An antibody approaching this face of YgiN, a quinol monooxygenase from Gallaecimonas pentaromativorans, has a mixed surface to deal with. Alanine-rich helices offer little side chain to grip, larger hydrophobic residues lie beside a strand, and scattered acids and amides need either water or a polar partner. All structures and outcomes here are computed, and none has been measured.

The target sequence: MHEELAVVATIVAEQGFEAEVLAALKAVELKTQDEDGCLYYHLYRDSADSTRLVMLERWRDQAALDAHIAAAPFQALAQALEGKAQLQVTTLSREP

The starting Fv: VH: DVQLQESGPGLVKPSQSLSLTCSVTGYKIDNFHFWNWIRQFPGNKLEWMGYIFVEDYTYYNPSLKNRVSITRDTSKNQFFLKLNSVTAEDTARYYCTRSAGGFAYWGQGTLVTVSA VL: DIVMTQSQKFMSTSVGDRVSITCKASQNIDSYVAWYQQKPGQSPKLLIYSASTRHTGVPDRFTGSGSGTDFTLTINNMKSEDLADYFCQQTYIAPYTFGAGTKLELK

H: and L: mark the antibody's heavy and light chains, each numbered sequentially, and residues without a prefix belong to the target. At the start, the heavy loops reach from helical D66 to strand residue V89, while the light chain sits mainly around A70 to A72. Each variant is built on the best design so far, the incumbent, and compared with it.

L:A94V, in CDR-L3, is predicted to destabilize the complex severely. The original alanine only grazes A70, and with valine there is no reliable pose to inspect. A branched side chain may crowd a tight spot, but that is a guess.

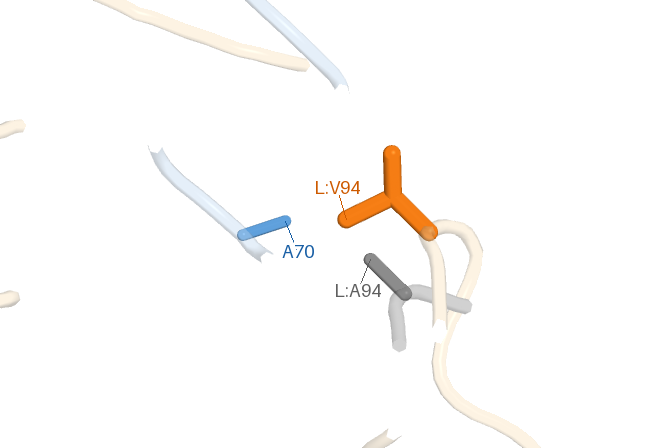
L:A94V beside A70, with the old side chain in gray, the new one in orange and target residues in blue. Dashes in these pictures mark polar contacts in a single prediction; the description keeps to bonds found in a majority of the models.

For H:F32L with H:E55R, the predicted binding call is greatly improved. In CDR-H1, leucine keeps the phenylalanine's contacts with L81 and L87 but gives up A78. In CDR-H2, arginine still lies against V89 and adds a hydrogen bond to its backbone, plausibly because it can donate to a carbonyl where glutamate cannot. Nearby, H:Y51 now meets A70 and bonds to its backbone, and H:Y57 shifts its hydrogen bond from D66 to T91. The credit can't be divided, and both swaps enter the incumbent.

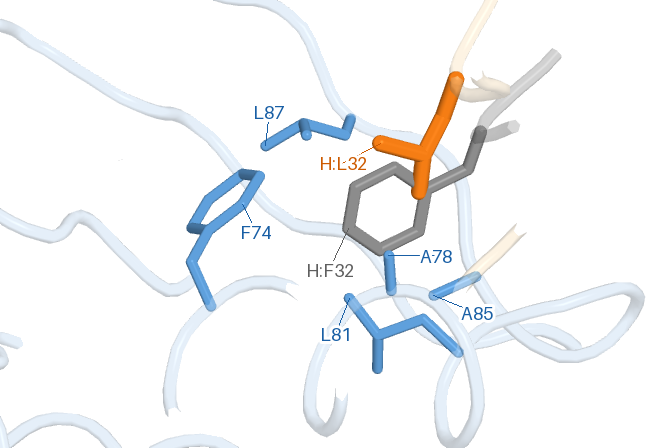
H:F32L among F74, A78, L81, A85 and L87.

Given H:Y57W, H:Y59R, H:A100S and L:Y49M, the antibody will likely bind about as well as before. Tryptophan loses the hydrogen bond to T91 but spreads across L65, I69, V89 and T91. H:R59 keeps A70 and bonds to the D66 backbone, H:S100 trades a backbone bond with Q79 for a bond to E82, and framework L:M49 touches Q79 as the tyrosine did. A tie can conceal gains and losses that cancel. The incumbent stays.

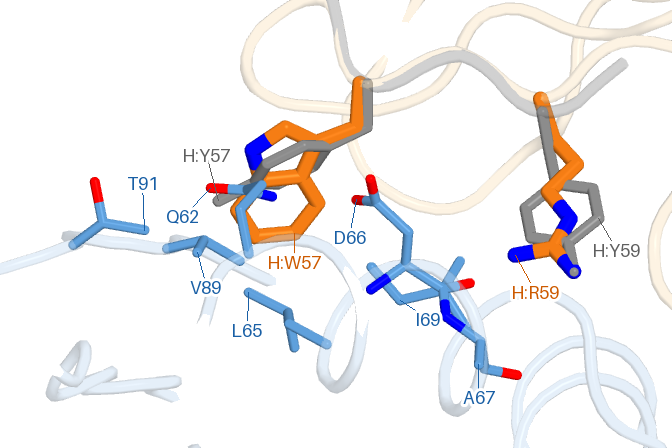
H:Y57W and H:Y59R with Q62, L65, D66, A67, I69, V89 and T91.

H:N31L plus L:Y92P versus the incumbent: a large predicted advantage to the incumbent. H:N31 only brushes Q86 and L87, whereas L:Y92 makes a main-chain hydrogen bond with A72. Proline lacks an amide hydrogen and restricts the backbone, so it is the natural suspect. However, this variant gives no trustworthy pose, and the leucine could contribute too.

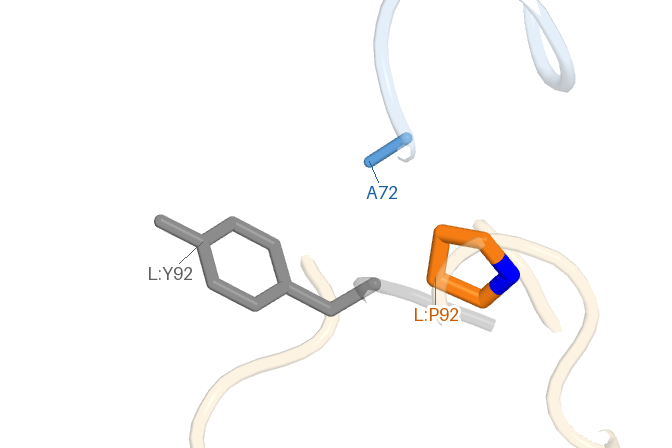
L:Y92P next to A72.

H:Y51M with L:Y92W is computed to make the complex much less stable. Tryptophan preserves the main-chain bond with A72 and adds packing there. Methionine still touches A70 but has no hydroxyl to bond with its backbone, and H:Y57 loses its bond to T91. The missing H:Y51 hydroxyl is a reasonable explanation, though the pair doesn't isolate it.

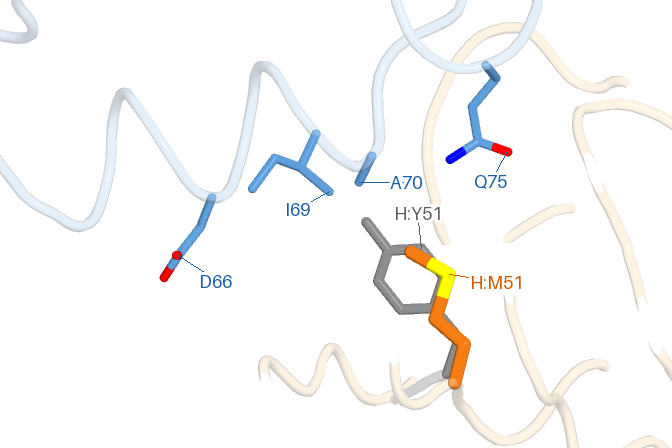
H:Y51M near D66, I69, A70 and Q75.

With H:Y57W alone, the call is improved predicted binding. The tyrosine touched L65 and I69 and bonded to T91, while the larger indole lies against all of them and reaches V89. Covering this largely nonpolar patch between helix and strand seems to be worth more than the hydrogen bond. It also suggests that the three companion swaps in the earlier tie were, together, a cost. H:W57 is carried forward.

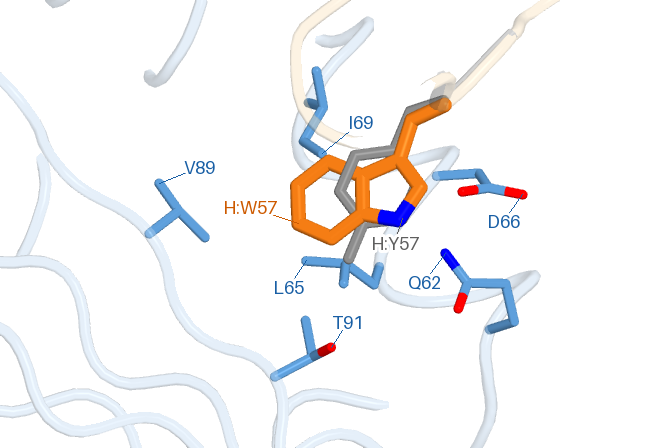
H:Y57W with Q62, L65, D66, I69, V89 and T91.

Put in H:F34Y and H:F53L, and the antibody will likely bind far worse. Both phenylalanines rest against I69 and F74, with H:F34 also reaching Q75. H:Y34 keeps Q75 and bonds to the I69 backbone, while H:L53 keeps only I69, so neither packs against F74 any longer. I read this as a hydrophobic cluster coming apart, with the new hydrogen bond too little to compensate.

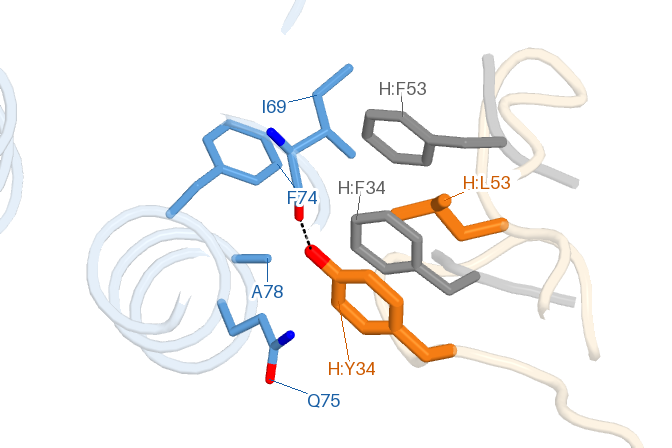
H:F34Y and H:F53L around I69, F74, Q75 and A78.

Setting H:S99L against the incumbent, the prediction favors the incumbent. This CDR-H3 serine has no consistent target contact, and leucine only just reaches Q75. H:G101 gains a backbone bond to Q79, but H:H33 loses its bond to E82 and H:W57 loses L65 and T91. The added bulk may shift the fit while burying little itself.

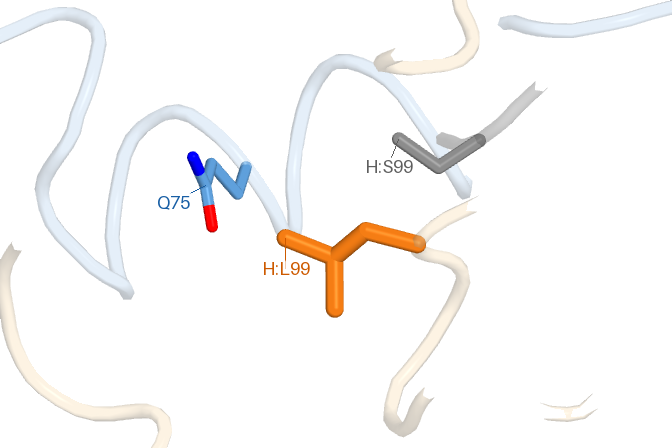
H:S99L near Q75.

H:Y51Q is predicted to destabilize the complex strongly. Tyrosine both touches A70 and bonds to its backbone, whereas glutamine does neither and merely skims Q75. A new main-chain bond between L:A94 and A70 doesn't rescue it. Taken with the methionine variant, this single swap suggests that neither a greasy nor a polar flexible chain replaces a rigid ring holding a hydroxyl in place.

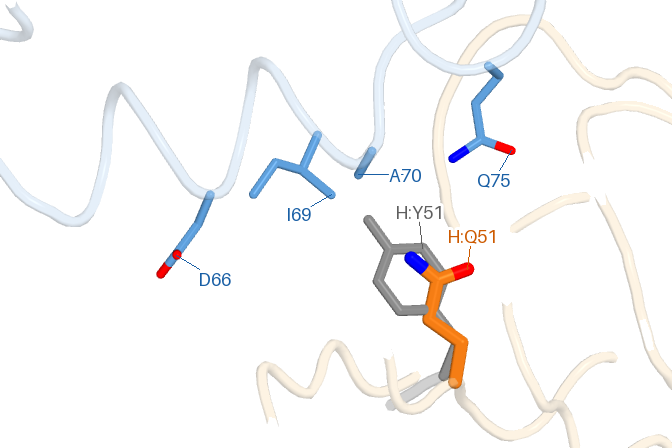
H:Y51Q with D66, I69, A70 and Q75.

For H:R98S, the computed call is weakened binding. The CDR-H3 arginine forms a salt bridge with E82, and serine makes no lasting target contact. H:A100 also comes off A78, and H:G102 loses its backbone bond to Q79. The arginine probably both pairs with the acid and helps position the loop.

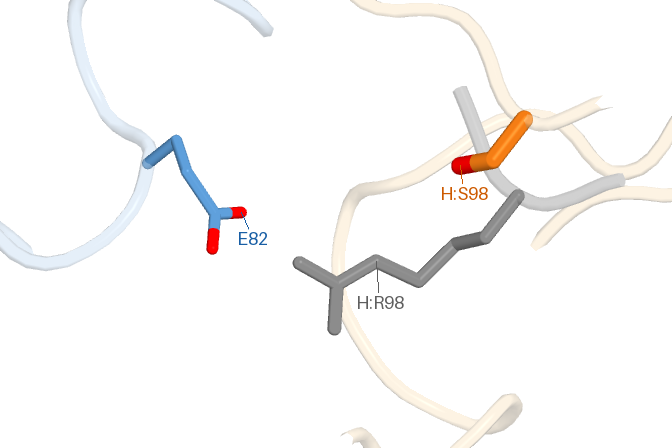
H:R98S and E82.

With H:F34T and H:Y59R installed, expect much poorer binding. Threonine gives up I69 and F74 and scarcely reaches Q75, while arginine again touches A70 and bonds to the D66 backbone. Since H:Y59R was part of a tie earlier, suspicion falls mainly on the lost ring of H:F34, although the backgrounds differ.

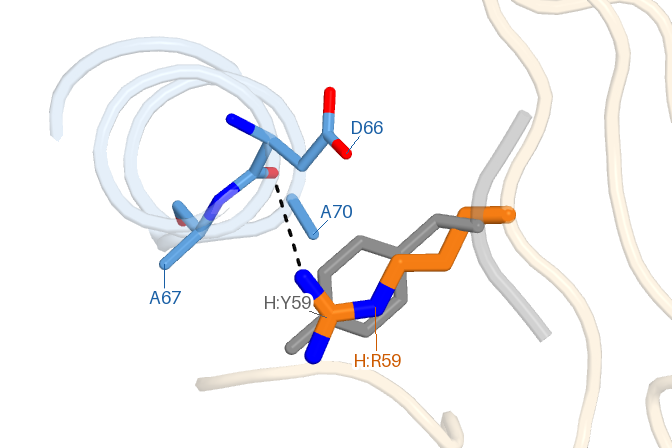
H:Y59R beside D66, A67 and A70.

H:N31S, H:V54I, H:G101P and L:Y92E versus the incumbent: predicted advantage to the variant. Proline settles against Q79, which glycine only grazed, and may stiffen CDR-H3. H:S31 now brushes E82, and H:I54 lightly touches L87 as well as V89. L:E92 loses the ring's packing against A72 but keeps the main-chain bond, so an aromatic residue appears dispensable there.

E82 also changes partners. Its salt bridge with H:R98 and hydrogen bond with H:H33 disappear, while H:Y27 moves in to touch it and bond to it. That particular salt bridge thus seems optional when another partner is available. No single swap can claim the gain, and all four join the incumbent.

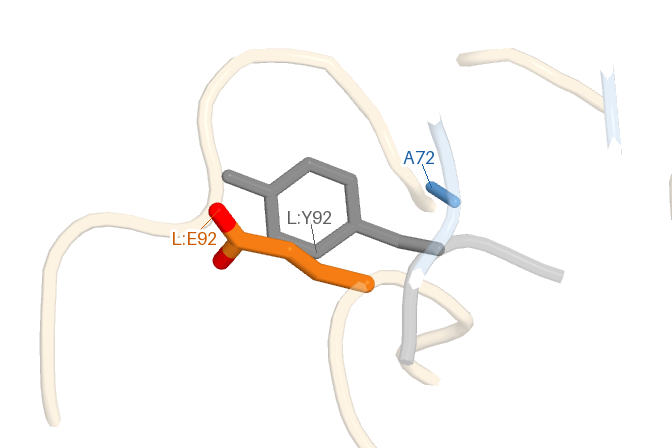
L:Y92E beside A72.

The combination H:Y27F, H:S31N, H:H33F and H:Y51R is modelled as sharply destabilizing. Without its hydroxyl, H:F27 leaves E82, as does H:N31, and H:L32 loses its contact and backbone bond with that acid. H:F33 touches E82 and G83 but offers no polar group. Meanwhile H:R51 abandons A70 for a hydrogen bond to Q75. With both the E82 and A70 attachments disrupted, either could account for the drop.

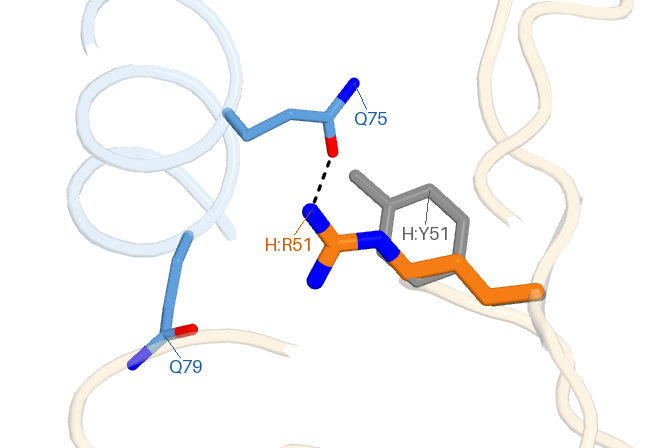
H:Y51R near Q75 and Q79, with the old binder laid onto the new pose.

For H:L32V, H:R55K, H:Y59H and L:Y32G, the predicted call is greatly weakened. Leucine spanned A78, L81, E82 and L87, but the shorter valine retains only L87. Lysine stays against V89 without arginine's hydrogen bonds to the V89 backbone and T91. Histidine preserves the contacts with D66 and A70, while glycine in CDR-L1 leaves A72 untouched. Several smaller side chains probably add up to a looser interface.

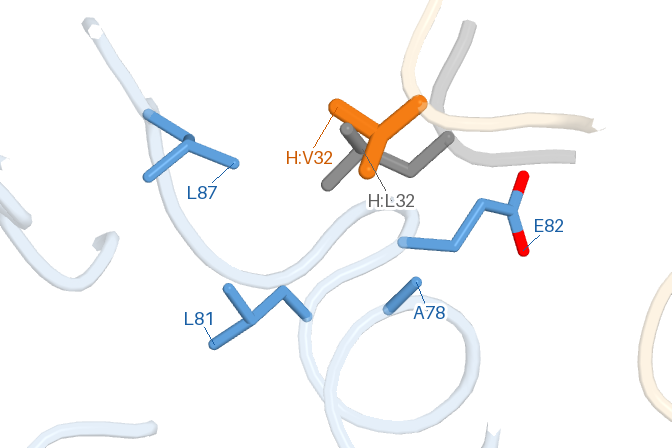
H:L32V with A78, L81, E82 and L87.

Give the antibody H:F53V and H:R55K, and it will likely bind much less well. Valine loses F74 and hardly reaches I69. Lysine again makes neither of arginine's hydrogen bonds, and here only skims V89 and T91, perhaps because a single amine can't span what a broad guanidinium can. L:Y32 picks up a bond to K31, apparently too little to offset these losses.

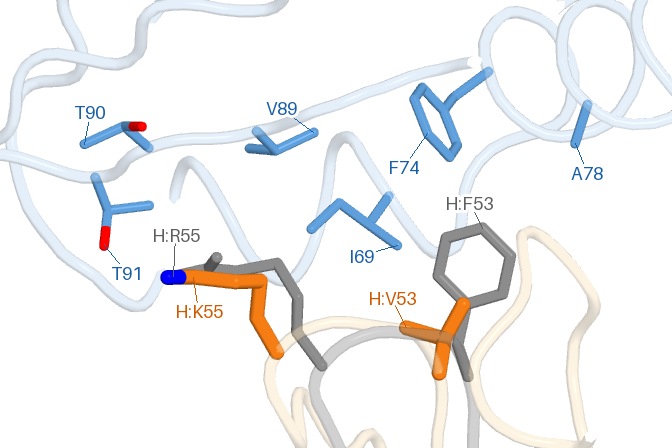
H:R55K and H:F53V with I69, F74, A78, V89, T90 and T91.

H:F34I, H:Y59N, H:A100V and L:Y32N against the incumbent: the prediction goes heavily to the incumbent. Isoleucine touches I69 and A70 but drops F74 and Q75. H:N59 loses A70 and keeps only a faint contact with D66, and L:N32 loses A72. H:V100 does fit more closely against Q79 than alanine, but H:Y27 and H:L32 lose their hydrogen bonds to E82. Removing three aromatic rings is a plausible cause, though their shares are unknown.

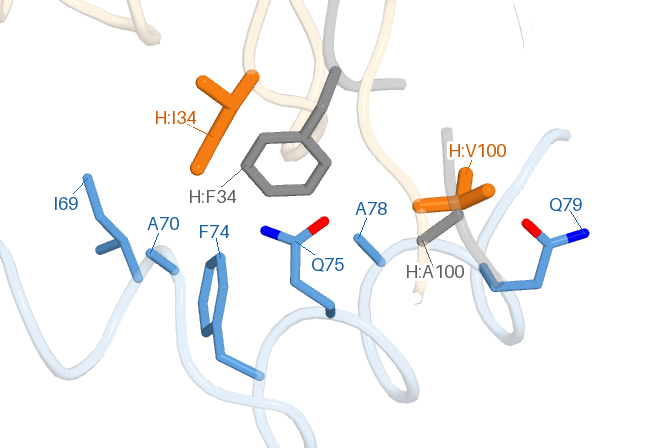
H:F34I and H:A100V with I69, A70, F74, Q75, A78 and Q79.

The best design overall carries H:N31S, H:F32L, H:V54I, H:E55R, H:Y57W, H:G101P and L:Y92E. It has a confidently modelled interface and is predicted to bind far better than the start.

Its sequence: VH: DVQLQESGPGLVKPSQSLSLTCSVTGYKIDSLHFWNWIRQFPGNKLEWMGYIFIRDWTYYNPSLKNRVSITRDTSKNQFFLKLNSVTAEDTARYYCTRSAPGFAYWGQGTLVTVSA VL: DIVMTQSQKFMSTSVGDRVSITCKASQNIDSYVAWYQQKPGQSPKLLIYSASTRHTGVPDRFTGSGSGTDFTLTINNMKSEDLADYFCQQTEIAPYTFGAGTKLELK

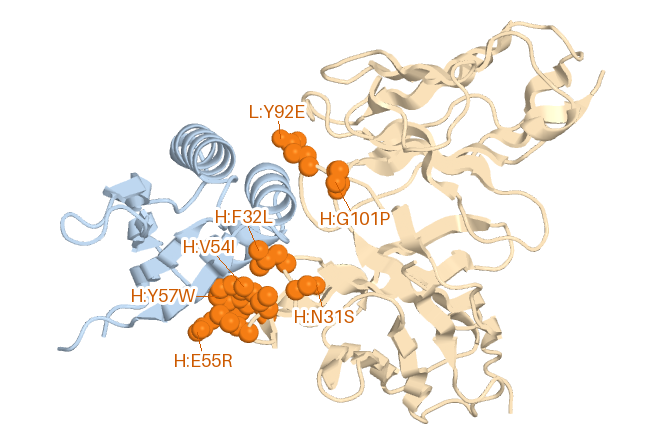
The whole final complex, with the target in pale blue, the antibody in pale orange and side chains that differ from the start as orange spheres.

For this target, the predictions favor aromatic cover of the hydrophobic patch: phenylalanines at H:34 and H:53 against I69 and F74, and tryptophan at H:57 bridging I69 and V89. They favor leucine at H:32 against A78, L81 and L87, with the tyrosines at H:59 and L:32 retained over A70 and A72. Of these, only the tryptophan was tested alone.

The favored polar contacts often go to the target's backbone: tyrosine at H:51 and L:96 to A70, the main chain of L:92 to A72, and arginine at H:55 to V89, with T91 alongside. E82 appears to want a polar partner, supplied in the best design by H:Y27 and the H:L32 backbone, while H:P101 rests against Q79. Keep H:R98 too, since its only tested replacement lowered predicted binding.

On this evidence, avoid replacing H:Y51, shrinking the rings around F74, or substituting lysine for H:R55. Be wary as well of proline at L:92 and of extra bulk at L:94 or H:99.